Interviewer: What surface of the target does the binder cover?

Designer: A mostly helical face of a haloacid dehalogenase from an unclassified Armatimonadota bacterium, where nonpolar side chains lie among charged ones. All the structures and binding changes here are computed, and none has been confirmed by measurement.

Interviewer: The target sequence is: MDAEHEQREAALAGTRQIIQASSKAIRACHRQETDKAHQLADEARRSALQLREAMQGTPRMLYAGYLQDAEKEMVEAVLLLAMIEGQAYPSAQDLGVEAHTYAHGIAEAASELRRTILDQLRADNYAEAQRLMSAMELVYDELITLDYPDGLTGGLRRATDALRAVLERTRADLTMTIVQDRLRSALRVDE

The starting design, an 88-residue minibinder, is: MSKNMSLEIKKAFRPIPGTNESEFSLDIKLGDEDVPPGSEEDIEFKKLVEKVLKIALEALDELGLEVVELTRSIKPGIARQILWVRKR

Predicted starting complex, target first:
């Protein structure tokens, strides 16, 4: 059996496992299963670090895109959880990823906040919804200042554009909900 | 308002393409029938319109939204208001 073929197949399996754990962590966040989300995000983070270390001696172009995709999903899961819990964000260095991978992951994490913001609005938790909205806005403000020439414009630019659309819709929802609530309280009407 | 009058408040918040501004429209209509100018209903309606605007402005301010322009058309029983806003 070719040892290089076995290494390649193990690396591909590793990237699939990281992506799966990351996706499950994101879903657990949305289901408010916080302990499960932590377990899955920690699993994804450890697995991504281990895979990157294992690939140090095999710089094959075939796998570079898959590793970066898996790392992006891990970053998204870890940062979404930190955003929801109001914790400090691990840096790109803390997560062992390149800056452009981190930027892509945090953009997607910020877009995922919309679901939590809407849940907070439905629960009348307006201060928490505003905190999460501010987190989304700060991420967008940072992303539009980035200068990543060459090879990064497609995925990161698309994620940044998608975040802008989510941000604008979420701001509209937040504004109209809070105005409606204040009008209802002050006027004793349902509209 | 002391009696059960039909009050409609329509709100919309729309980003303005190519700018950092959004349009917030705030339309208020009282009842299905014409409101006579200068009537008690007209006077109460105009007070209500001012109260609604004040509440909206305070909410926008707390959300960090600056009003850069306001236009109003206030008639007996019908008010149309457009606020152009941007993030501070």
């Amino acid at each position: 059996m070719d040892a290089e073929h076995e290494q390649r197949e193990a690396a591909l399996a590793g990237t699939r496992q990281i992506i799966q754990a990351s996706s499950k962590a994101i879903r657990a966040c949305h289901r408010q299963e916080t302990d499960k989300a932590h377990q899955l995000a920690d699993e994804a983070r450890r697995s991504a670090l281990q895979l990157r270390e294992a690939m140090q001696g095999t710089p094959r172009m075939l796998y570079a895109g898959y590793l970066q995709d898996a790392e992006k999903e891990m970053v998204e899961a870890v940062l979404l959880l930190a955003m929801i819990e109001g914790q400090a964000y691990p840096s790109a260095q803390d997560l062992g990823v390149e800056a452009h991978t981190y930027a892509h992951g945090i953009a997607e994490a910020a877009s995922e906040l919309r679901r939590t913001i809407l849940d907070q609005l439905r629960a009348d938790n307006y201060a928490e919804a505003q905190r999460l909205m501010s987190a989304m806005e700060l991420v967008y403000d940072e992303l539009i200042t980035l200068d990543y020439p060459d090879g990064l414009t497609g995925g990161l630019r698309r994620a940044t554009d998608a975040l802008r659309a989510v941000l604008e819709r979420t701001r509209a929802d937040l504004t109209m909900t809070i105005v409606q609530d204040r009008l209802r309280s002050a006027l004793r009407v349902d509209e | 308002m002391s009696k059960n009058m039909s009050l409609e408040i329509k709100k919309a918040f729309r980003p303005i393409p190519g700018t950092n501004e959004s349009e917030f429209s705030l339309d208020i209509k009282l009842g299905d029938e014409d409101v006579p100018p200068g009537s008690e209903e007209d006077i109460e309606f105009k007070k209500l319109v001012e109260k609604v605007l004040k509440i909206a402005l305070e909410a926008l301010d707390e959300l960090g939204l600056e009003v850069v322009e306001l236009t109003r058309s206030i008639k007996p029983g019908i008010a149309r208001q457009i606020l152009w806003v941007r993030k501070r």

How do they meet?

Designer: The binder's first helix lays V52, I55 and L63 along the target's stretch from L174 to L183. From the first strand, K11 and F13 rest on target M176 and its neighbors. Binder E62 forms a salt bridge with target R182, and binder K87 pairs with E137 and D141.

Interviewer: Each round modifies the best design so far. Is I to L at position 9 predicted to strengthen or weaken binding?

Designer: Predicted to weaken it. On the binder's first strand, I9 grazes target L183, L187 and E191, while leucine brushes only L183. Such faint contacts explain little, though leucine, which lacks isoleucine's branch near the backbone, may suit a strand less well. We keep isoleucine.

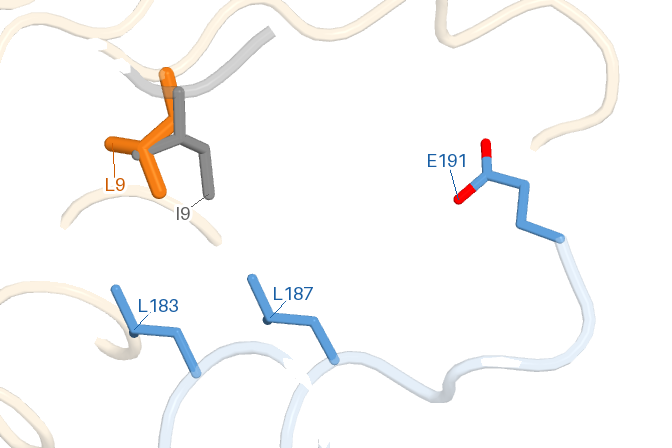
I to L at position 9 near target L183, L187 and E191, with the old side chain gray, the new one orange and target residues blue. In every panel, a dashed line is a polar contact in that particular model; only those that persist from model to model count as bonds in the text.

Interviewer: What's the predicted effect of A to V at position 59?

Designer: Positive. Alanine on the binder's first helix hardly reaches target I178, V179 and R182, whereas valine nestles against them. Its extra methyl groups probably fill a gap over this largely nonpolar patch. Elsewhere, binder K51 gains a salt bridge with target D190, while it and L48 stop packing on target L187. This becomes the best design so far.

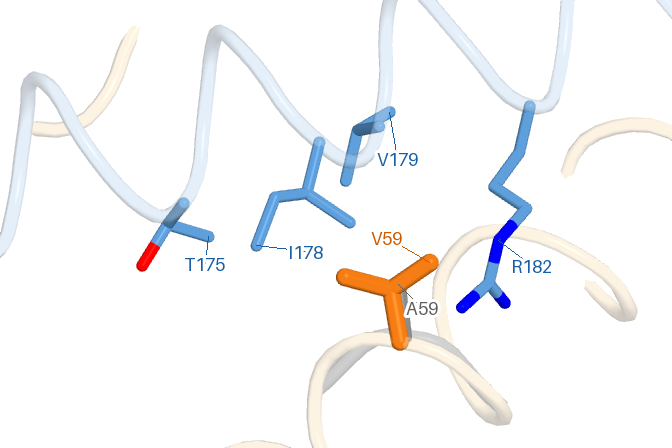
A to V at position 59, with target T175, I178, V179 and R182.

Interviewer: If the binder carried I to V at position 9, would its predicted binding get stronger?

Designer: No, it would stay about the same. Valine still skims target L183 and loses only a faint touch on L187. It keeps the branch near the backbone, which may be why it is tolerated where leucine is not. I9 stays.

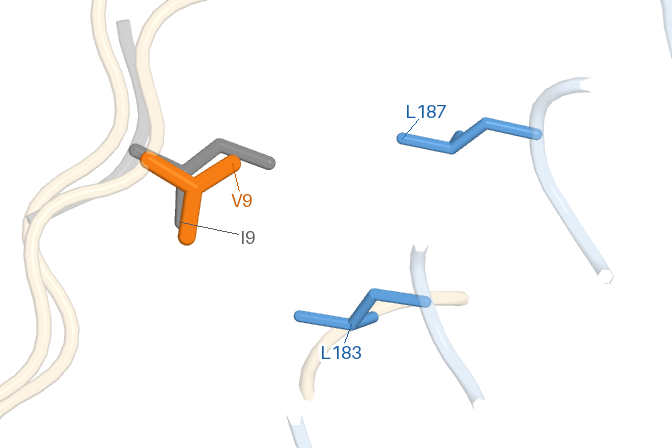
I to V at position 9, with target L183 and L187.

Interviewer: Is E to Q at position 62 expected to strengthen or weaken binding?

Designer: Neither; predicted binding stays about the same. This residue on the first helix gives up its salt bridge with target R182, but glutamine hydrogen bonds to both R182 and Q130. The neutral bonds plausibly make up for the lost charge pair. We keep E62.

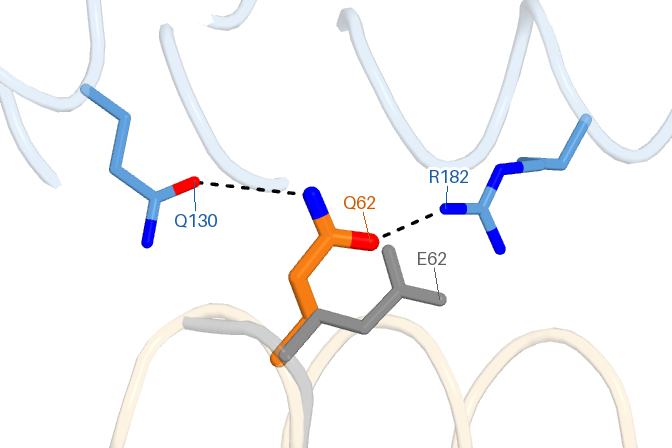
E to Q at position 62, with target Q130 and R182.

Interviewer: What's the computed effect of V to I at position 67?

Designer: Neutral. Neither residue, on the binder's third strand, makes lasting contact with the target, so the added carbon has nothing there to grip. V67 remains.

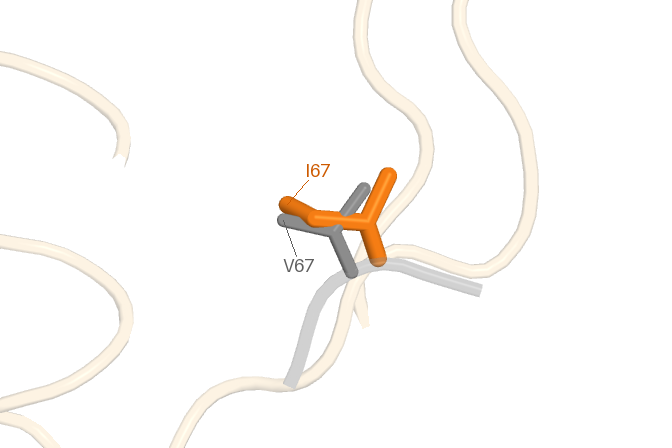
V to I at position 67, with no target residue close enough to draw.

Interviewer: With V to S at position 59, would predicted binding get stronger?

Designer: No, it would weaken instead. Valine's packing on target I178, V179 and R182 dwindles to a light touch on the latter two. Serine, like the original alanine, seems too small to cover the patch. Valine stays.

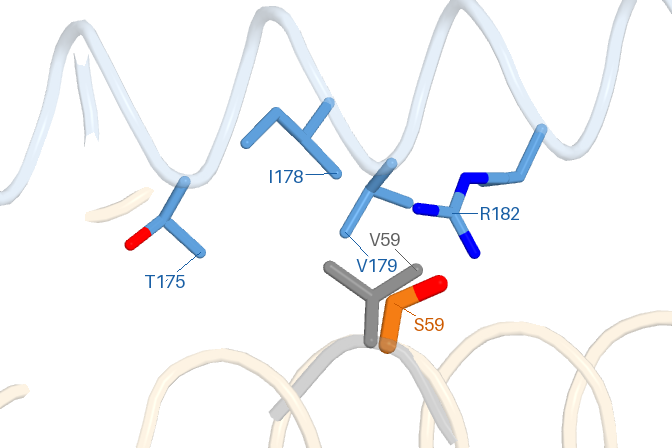
V to S at position 59, with target T175, I178, V179 and R182.

Interviewer: Is K to A at position 87 predicted to strengthen or weaken binding?

Designer: Predicted to weaken it. From the binder's fourth strand, lysine lies against target E137 and forms a salt bridge with it, while alanine has no steady contact. Binder T19 also loses a backbone hydrogen bond to target R164, and K51 trades its bridge with D190 for packing on A186 and L187. The lost reach at 87 is a likely cause, though these other changes may contribute. We keep K87.

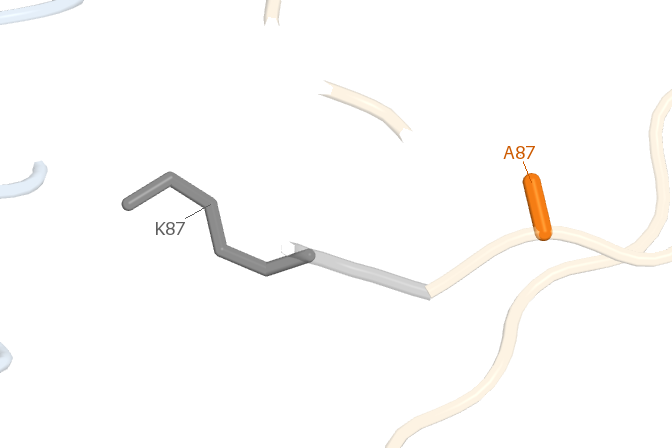
K to A at position 87, with the old binder laid onto the new pose and no target residue close enough to draw.

Interviewer: What's the predicted effect of A to M at position 12?

Designer: Neutral. Alanine on the first strand only brushes target M176, and methionine does no more, so the extra length apparently goes unused. The substitution is dropped.

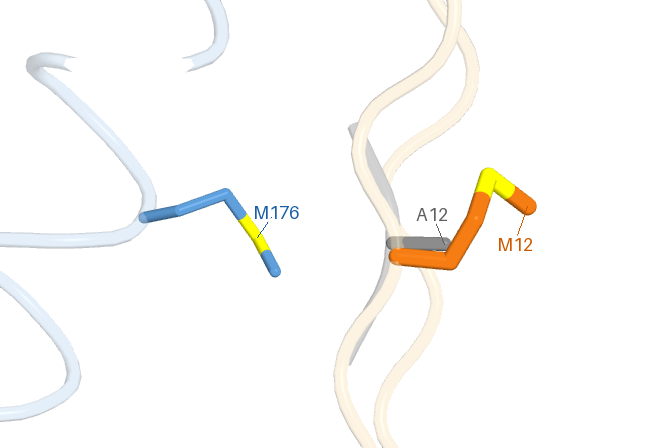
A to M at position 12, with target M176.

Interviewer: If the binder carried I to V at position 55, would it be expected to bind more strongly?

Designer: No, predicted binding would stay about the same. From the first helix, both side chains press against target R182 and L183, which suggests that the smaller one is enough. I55 is retained.

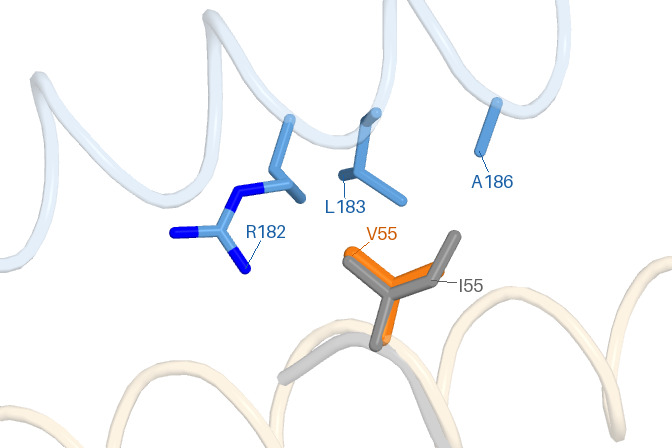
I to V at position 55, with target R182, L183 and A186.

Interviewer: Is S to K at position 22 predicted to strengthen or weaken binding?

Designer: Predicted to strengthen it. Serine on the second strand has no steady target contact, whereas lysine packs against target E168 and hydrogen bonds to it through the backbone. The whole binder also shifts. Its L7 settles on target L183, and I9 on M176 and Q180, while K11 lets go of Q180 and F13 leaves T175.

Interviewer: Is it the positive charge?

Designer: Lysine suits an acidic neighbor, but no salt bridge with E168 appears. The gain may come from the new seating as much as from the local contact. This is now the best design so far, carrying both V59 and K22.

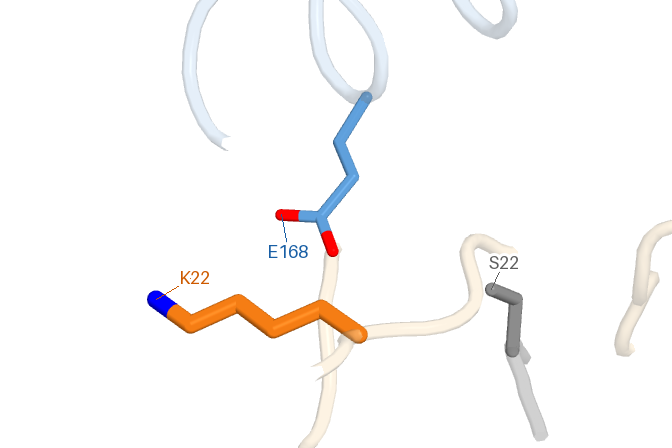
S to K at position 22, with target E168 and the old binder laid onto the new pose.

Interviewer: What's the modelled effect of K to S at position 10?

Designer: Neutral. Either residue on the first strand just grazes target M176, so lysine's length and charge seem to add little. K10 stays.

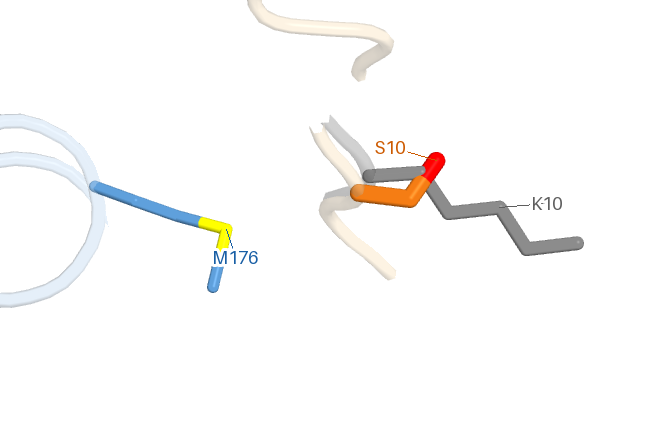
K to S at position 10, with target M176.

Interviewer: Would E to D at position 21 make predicted binding stronger?

Designer: No, it would stay about the same. In this binder loop, glutamate hydrogen bonds to target Y140 and leans on R164. The shorter aspartate swaps those contacts for a salt bridge with R164, but sits near the like charge of E168. Gains and costs probably cancel, and we keep E21.

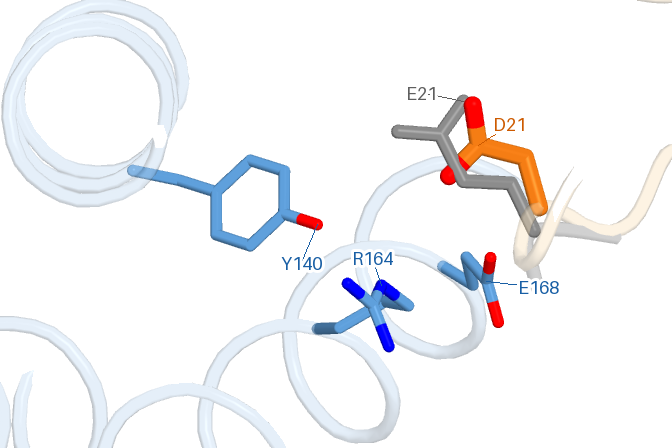
E to D at position 21, with target Y140, R164 and E168.

Interviewer: Is T to R at position 71 expected to strengthen or weaken binding?

Designer: Neither; predicted binding stays about the same. Threonine on the third strand has no lasting hold on the target, and even the long arginine finds no partner there. T71 remains.

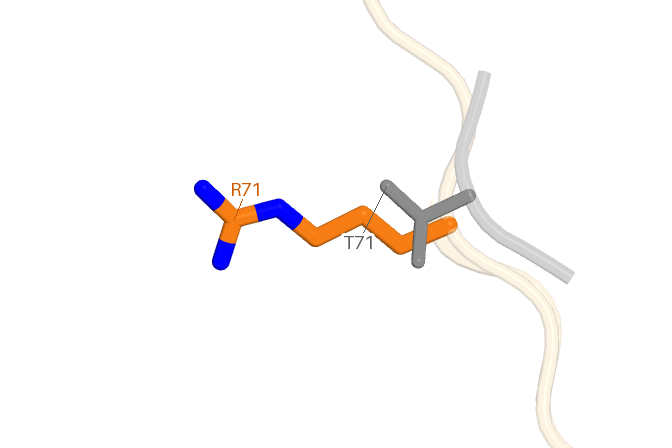
T to R at position 71, with no target residue close enough to draw.

Interviewer: What's the predicted effect of K to L at position 87?

Designer: Neutral. In the shifted pose, lysine bridges to target E137 and packs on R171. Leucine loses the bridge but lies against both R171 and E168, presumably along their carbon stems. Alanine fared worse, albeit in the earlier pose, so I infer that reaching the target matters more here than charge. We keep lysine.

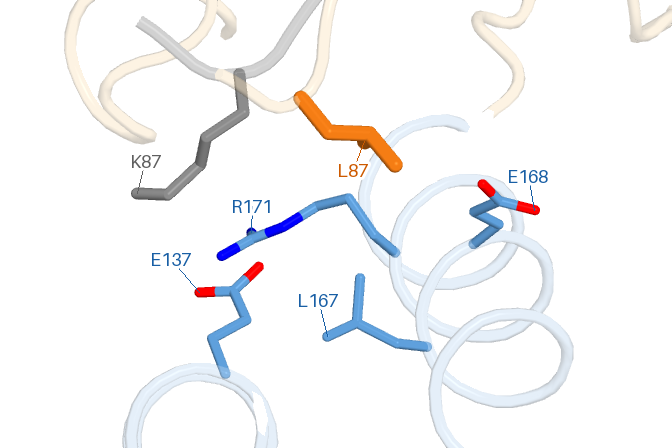
K to L at position 87, with target E137, L167, E168 and R171.

Interviewer: If the binder carried V to E at position 59, would predicted binding get stronger?

Designer: No, it would stay about the same. Glutamate still packs on target I178 and V179, and replaces valine's packing on R182 with a salt bridge. Binder E58 also pairs with R182, while L63 loses contact with target L174. A polar residue can evidently serve here, probably because its stem covers the patch and its charge has a partner. Valine stays.

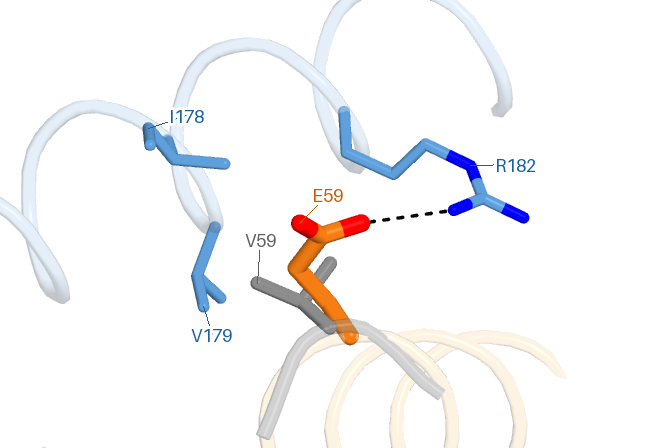
V to E at position 59, with target I178, V179 and R182.

Interviewer: Which design is best overall?

Designer: The one with A to V at position 59 and S to K at position 22. Its predicted binding is far better than the starting design's, and its interface is modelled with confidence.

Its sequence is: MSKNMSLEIKKAFRPIPGTNEKEFSLDIKLGDEDVPPGSEEDIEFKKLVEKVLKIALEVLDELGLEVVELTRSIKPGIARQILWVRKR

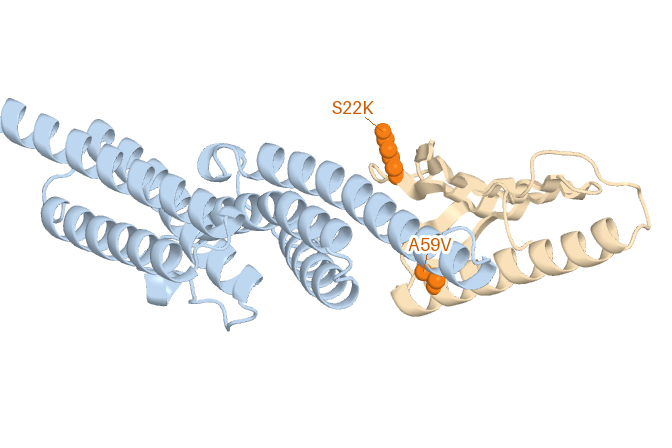
The whole final complex, with the target pale blue, the binder pale orange and the side chains that differ from the start as orange spheres.

Interviewer: So what does this target want from a binder?

Designer: The predictions favor nonpolar cover along the target helix from L174 to L187. The binder supplies it with L48, V52, I55, V59 and L63 on its helix and L7, I9, F24, L26 and I28 on its strands, though most of these are never varied. Position 59 needs enough side chain to reach target I178 and V179, as valine or glutamate does. Position 55 accepts isoleucine or valine, as does position 9 in the earlier pose.

Around that core, the predictions favor lysine at 22 against target E168, an acid at 21 beside R164, glutamate or glutamine at 62 for R182, and lysine or leucine at 87 against R171. They argue against alanine or serine at 59, alanine at 87 and leucine at 9. The substitutions tried at 10, 12, 67 and 71, which touch the target faintly or not at all, bring no predicted gain.